# Shaping a nanobody against a death-on-curing family toxin

An arginine stands out at this binding site as the lone positive charge on a helical surface that also offers three glutamates and a cluster of hydrophobic side chains. It belongs to our target, a type II toxin-antitoxin system death-on-curing family toxin from Verrucomicrobiota. All structures here are computed, and every effect on binding is an estimate that no experiment has checked.

Target sequence: MKPTPDDCVHLTIEIVLEIHSEALKNFGGSPAIRDEGLLASAVFAPQSTFGGKSPFTDIIEVAAAYLFYLCGNHPFVDGNKRTAMAAAIVFLRLNGIETKPDSANWEKLVLDVAAGRIDRATTTARLRKLVRIG

Starting nanobody: QVQLVQSGGGLVQAGGSLRLSCAASVRLFSLYVMGWYRQAPGKQRELVADIYANGRTNYADSGKGRFTISRDNAKNTVYLQMNRLKPEDTAVYYCHAEGLITPGSKAWGQGTQVTVSS

Residues are numbered sequentially along each chain, with no antibody numbering scheme. The arginine is target R93, and its helical neighbours include V90, L94 and N95. Another helical stretch supplies E14, I15, E18, I19 and E22.

In the starting model, binder R27 in CDR1 forms salt bridges with target E14 and E18, while binder L28 and L31 rest on target I15. CDR2 reaches target V9. In CDR3, binder L100 lies against target R93 and L94, binder I101 meets target E18, I19, E22 and V90, and binder T102 hydrogen-bonds to target E22.

Each variant is built on and compared with the best design so far, which we call the template. Edits always refer to the binder.

## S30K and N54S

Binder S30, in CDR1, only grazes target I15 and L94, and binder N54, in CDR2, rests on target V9. This variant replaces them with lysine and serine, respectively.

The modelled interface improves, and both edits enter the template. K30 lies against target I15, while S54 contacts target N95 and forms a backbone-to-backbone hydrogen bond with target L94. Binder Y52 gains a hydrogen bond to target E98 and binder R56 reaches target G96, although binder L100 loses a backbone hydrogen bond to target R93. CDR2 may be seated more closely, but neither edit can be credited alone.

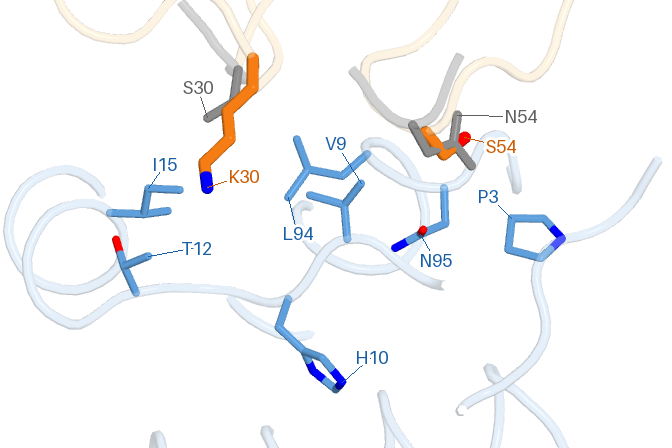
N54S and S30K near target V9, I15, L94 and N95, with old side chains in gray, new ones in orange and target residues in blue. Each close-up shows one of several predicted models, with close polar atoms joined by dashes; the text counts only contacts that most of the models share.

## S54F

Phenylalanine replaces binder S54, which touches target N95 and bonds to the backbone of target L94.

The prediction is essentially unchanged, so serine stays. F54 leans on target L94 without the backbone bond, and binder Y52 loses its contacts. Meanwhile binder L100 regains its bond to target R93, and binder I101 picks up target V90. These gains and losses may roughly cancel.

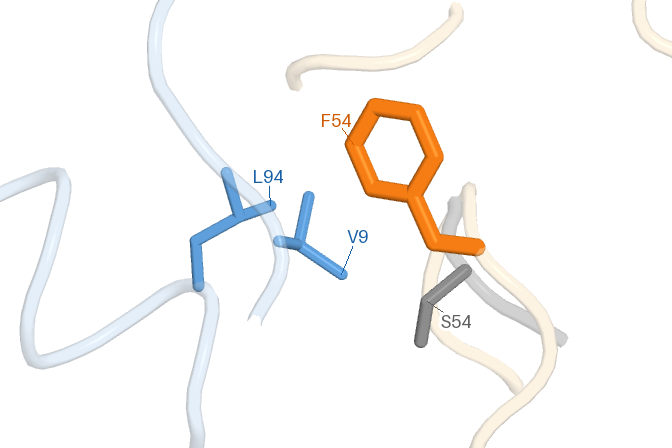
S54F beside target V9 and L94, with the old binder laid onto the new pose.

## K30Y

Binder K30, which lies against target I15, becomes tyrosine.

A large predicted loss follows, and the edit is dropped. No reliable pose emerges, so there are no new contacts to interpret. Perhaps a rigid ring cannot fit where a small serine or flexible lysine can.

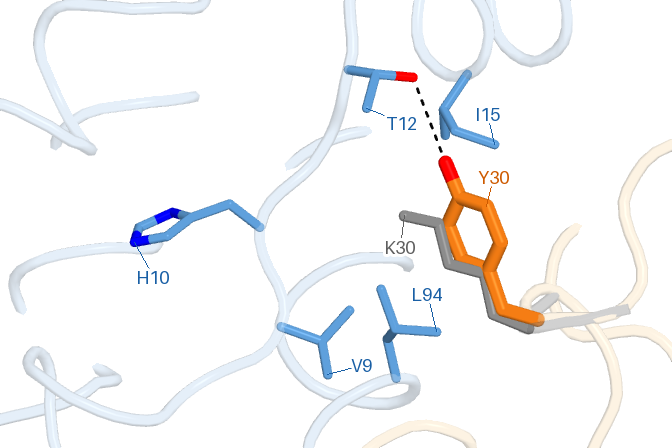
K30Y with target V9, H10, T12, I15 and L94.

## P103K

In CDR3, binder P103 only brushes target E22. The edit puts a lysine there.

The modelled interface deteriorates sharply, and proline is retained. The model cannot place this variant with confidence. Proline restricts the backbone, so it may help shape CDR3 while touching very little itself.

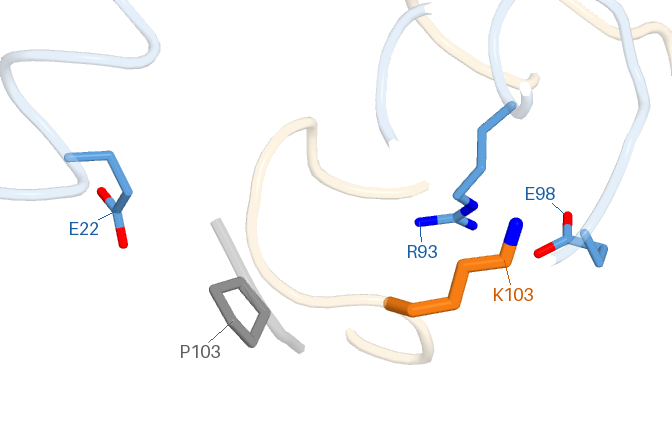
P103K near target E22, R93 and E98, with the variant laid onto the earlier design's pose.

## Y52W

Binder Y52, in CDR2, rests on target R93 and G96 and hydrogen-bonds to target E98. Here it becomes the larger tryptophan.

The result is a predicted loss, leaving the template as it is. W52 keeps only the contact with target R93. Binder L100 recovers its bond to that arginine, but binder S54 loses its backbone pairing with target L94. The extra bulk may hold CDR2 away from the surface.

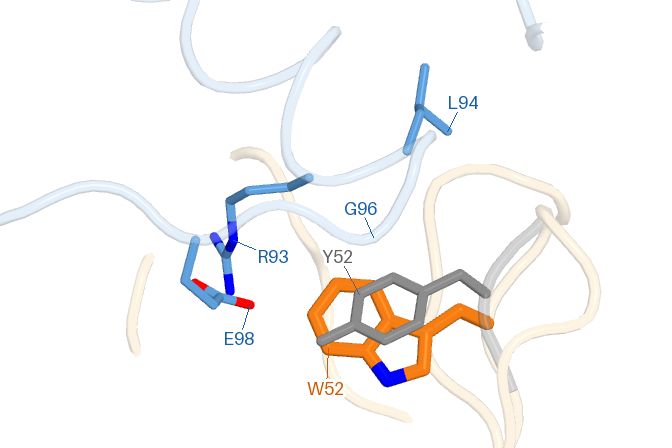
Y52W among target R93, L94, G96 and E98.

## G99I

Isoleucine replaces binder G99, a CDR3 residue that scarcely meets target R93.

The modelled interface deteriorates, so glycine remains. With no dependable pose, contacts cannot explain the result. Glycine permits backbone angles that a branched residue resists, and this loop may need them.

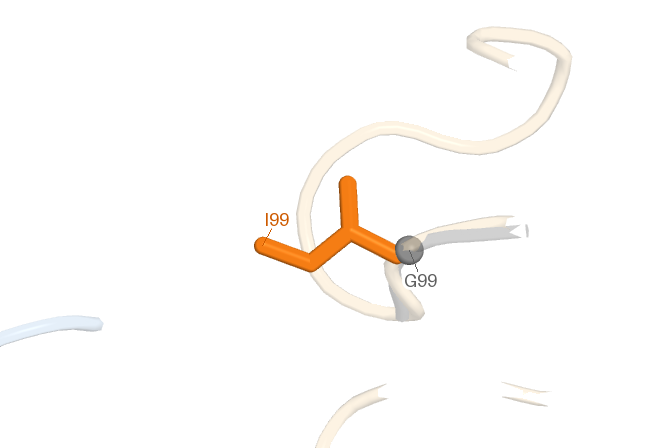
G99I, with no target residue close enough to be drawn.

## E98I

The binder has its own E98, in CDR3, which forms a salt bridge with target R93. This variant swaps it for isoleucine.

There is no appreciable predicted change, and the template keeps glutamate. I98 makes no stable contact with the target. The salt bridge therefore seems dispensable, as exposed ion pairs often are when water competes for both charges.

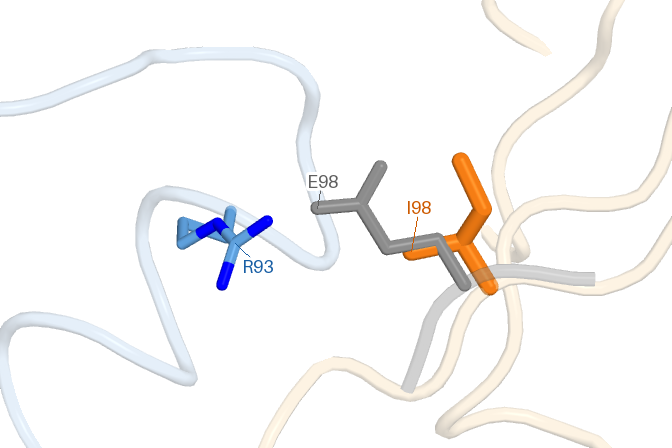
Binder E98I beside target R93.

## Y52F and I101R

Y52F removes the hydroxyl from the tyrosine that touches target R93 and G96 and bonds to target E98. I101R puts a positive charge in CDR3, where isoleucine lies across target E18, I19 and E22.

Together they bring a large predicted loss, and neither is kept. The pose becomes uncertain. Arginine might seem suited to the two glutamates, yet it may fit poorly over target I19. The paired edits prevent us from assigning the loss to either one.

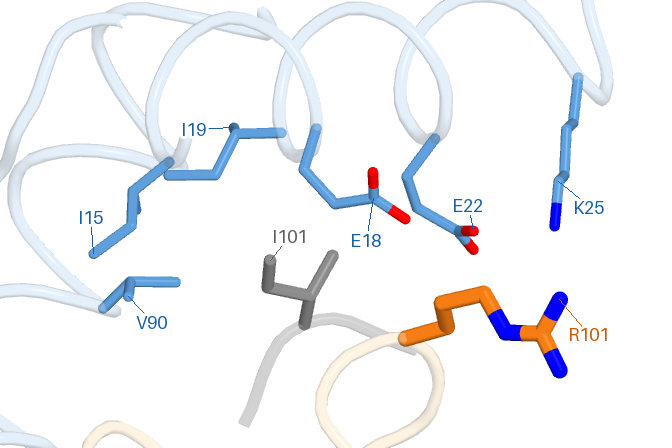
I101R near target I15, E18, I19, E22 and V90, with the variant laid onto the earlier design's pose.

## R56M

Binder R56, in CDR2, contacts target G96. It is exchanged for methionine, which is also long but uncharged.

This is a predicted gain, and M56 joins the template. It keeps the contact with target G96 and adds target M1, K2 and P3. A flexible nonpolar chain probably suits this patch at the N-terminus better than a positive charge close to target K2.

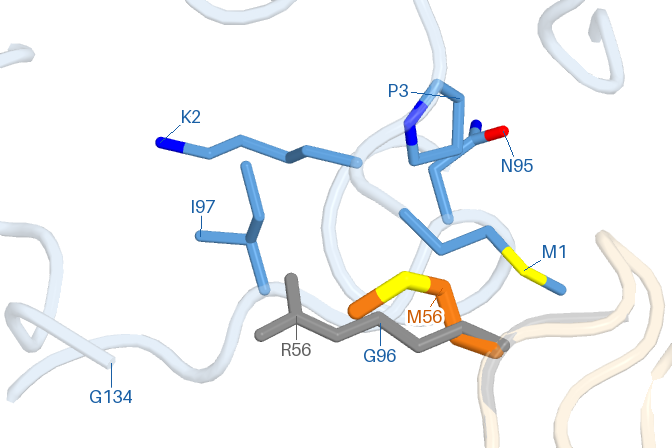
R56M with target M1, K2, P3, N95 and G96.

## S54D and I101L

Aspartate replaces binder S54, which hydrogen-bonds to the backbone of target L94 and touches target N95. Leucine replaces binder I101, which covers target E18, I19 and E22.

The modelled interface deteriorates greatly, and both edits are discarded. The nanobody adopts a different pose, with D54 hardly reaching target G96 and L101 lying on target E22, A23, N26 and F27. A new charge facing the target backbone, altered branching at position 101, or both could be responsible.

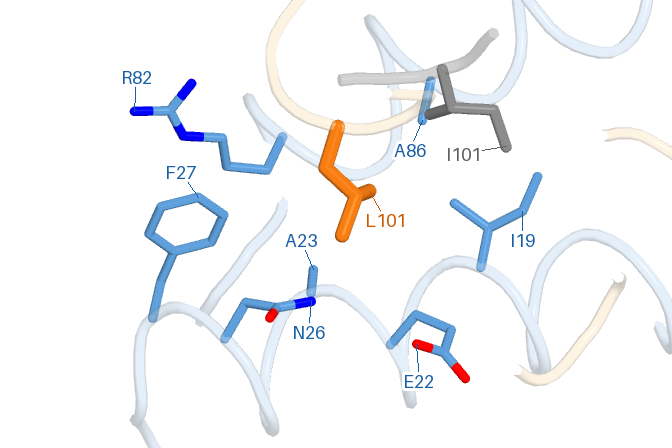
I101L near target I19, E22, A23, N26 and F27, with the old binder laid onto the new pose.

## A53L

Binder A53, in CDR2, makes only glancing contact with target V9 and L94. Leucine extends this side chain.

The predicted loss is large, so alanine stays. L53 does settle against both target residues, and binder K30 gains contact with target I15, but binder M56 loses target M1 and P3. The larger residue may shift CDR2, buying local contact at a neighbour's expense.

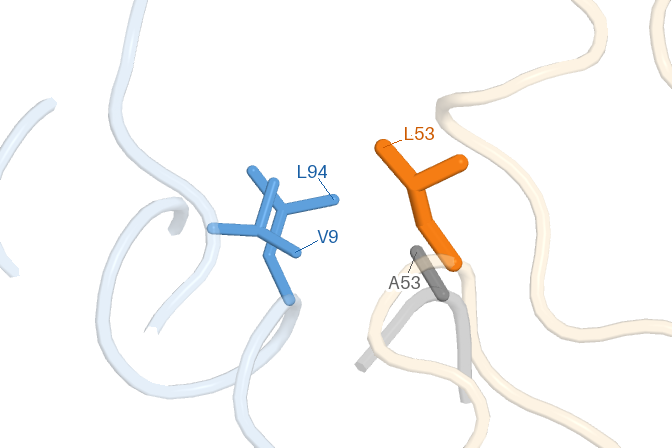
A53L beside target V9 and L94.

## Y52V

Valine now replaces binder Y52, the ring that rests on target R93 and G96 and bonds to target E98.

The modelled interface improves greatly, and the variant becomes the template. V52 trades all those contacts for one with target L94, and the salt bridge between binder E98 and target R93 also disappears. A compact hydrophobic residue may let CDR2 sit more comfortably. That reading fits the loss with tryptophan and suggests that the tyrosine's hydrogen bond is unnecessary.

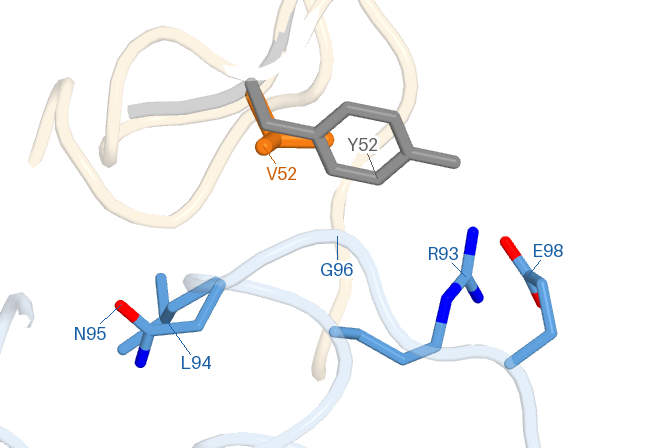
Y52V with target R93, L94, N95, G96 and E98.

## V33A

Binder V33, in CDR1, has only marginal contact with target R93. The edit trims it to alanine.

The outcome is a large predicted loss, and valine is retained. No trustworthy pose is found. The slight original contact does not explain such an effect, so valine may instead support the binder's own loops.

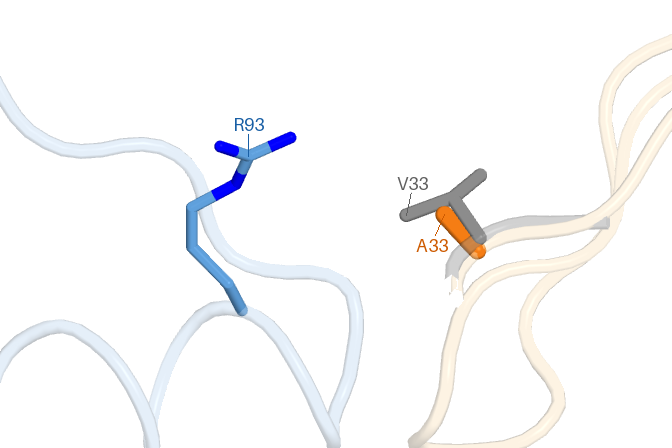
V33A near target R93, with the variant laid onto the earlier design's pose.

## T102K

Binder T102, in CDR3, touches target E22 and hydrogen-bonds to it. This variant carries lysine instead.

The modelled interface holds about level, and threonine stays. K102 still touches target E22, but it lacks the hydrogen bond and sits close to the positive target K25. Repulsion there may offset any attraction to the glutamate.

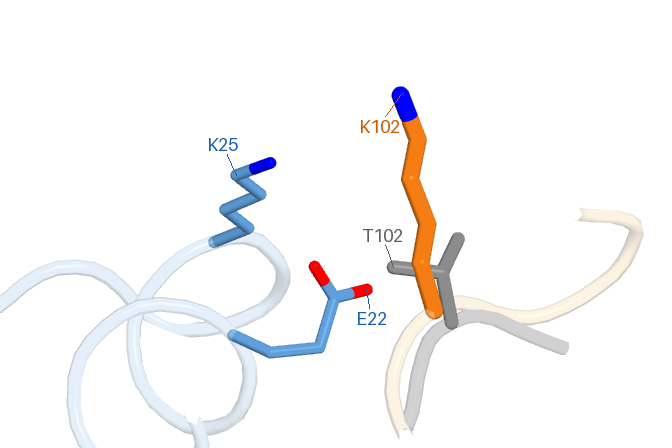
T102K beside target E22 and K25.

## L100E

Glutamate replaces binder L100, the CDR3 residue lying against target R93 and L94.

The modelled interface deteriorates severely, and leucine is kept. The variant has no convincing pose. Although glutamate could in principle pair with target R93, the position probably needs a nonpolar group to cover target L94 and the arginine's hydrocarbon stem.

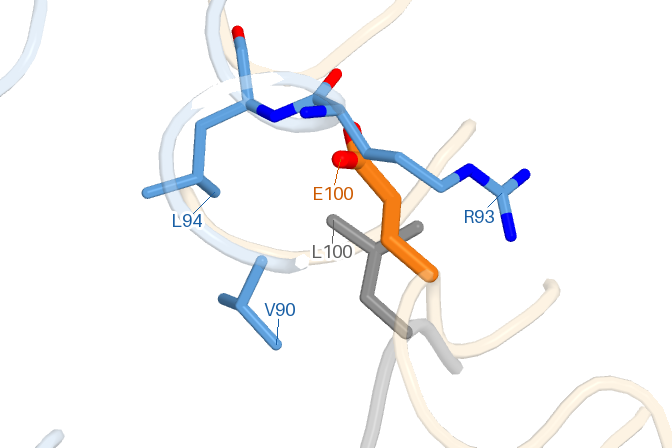
L100E near target V90, R93 and L94, with the variant laid onto the earlier design's pose.

## What the target asks of a binder

The best design carries S30K, Y52V, N54S and R56M. Its interface is confidently modelled and represents a large predicted gain over the start.

Final nanobody: QVQLVQSGGGLVQAGGSLRLSCAASVRLFKLYVMGWYRQAPGKQRELVADIVASGMTNYADSGKGRFTISRDNAKNTVYLQMNRLKPEDTAVYYCHAEGLITPGSKAWGQGTQVTVSS

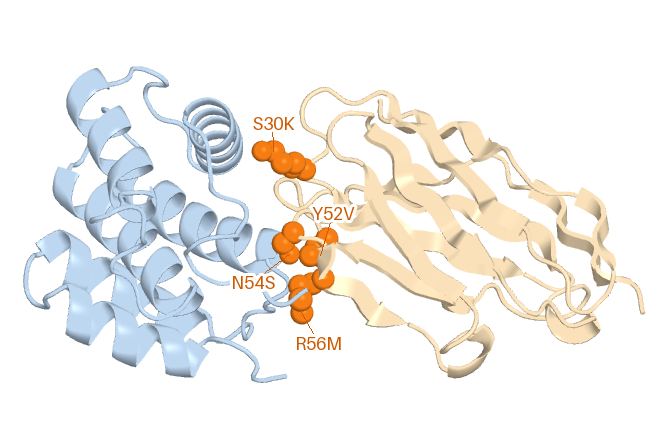
The whole final complex, with the target in pale blue, the binder in pale orange and side chains that differ from the start as orange spheres.

The predictions favor compact, largely nonpolar contact around target L94. In CDR2, that means valine at binder position 52, alanine at 53 against target V9, and serine at 54 bonding to the target backbone, although phenylalanine is tolerated there. Methionine at binder position 56 extends the interface to the target's N-terminus.

In CDR3, the models favor keeping binder L100 on target R93 and L94, and binder I101 across target E18, I19 and E22. Binder position 102 accepts threonine or lysine. In CDR1, binder R27 pairs with target E14 and E18, supported by binder L28 and by binder L31 on target I15. These three positions are never edited, so their importance is inferred from contacts alone.

The predictions argue against tyrosine at binder position 30, extra bulk at 52 or 53, and a negative charge at 100. They also favor leaving binder V33, G99 and P103 in place, despite how little they touch. Even beside this site's prominent arginine, shape and nonpolar fit appear to matter more than a salt bridge.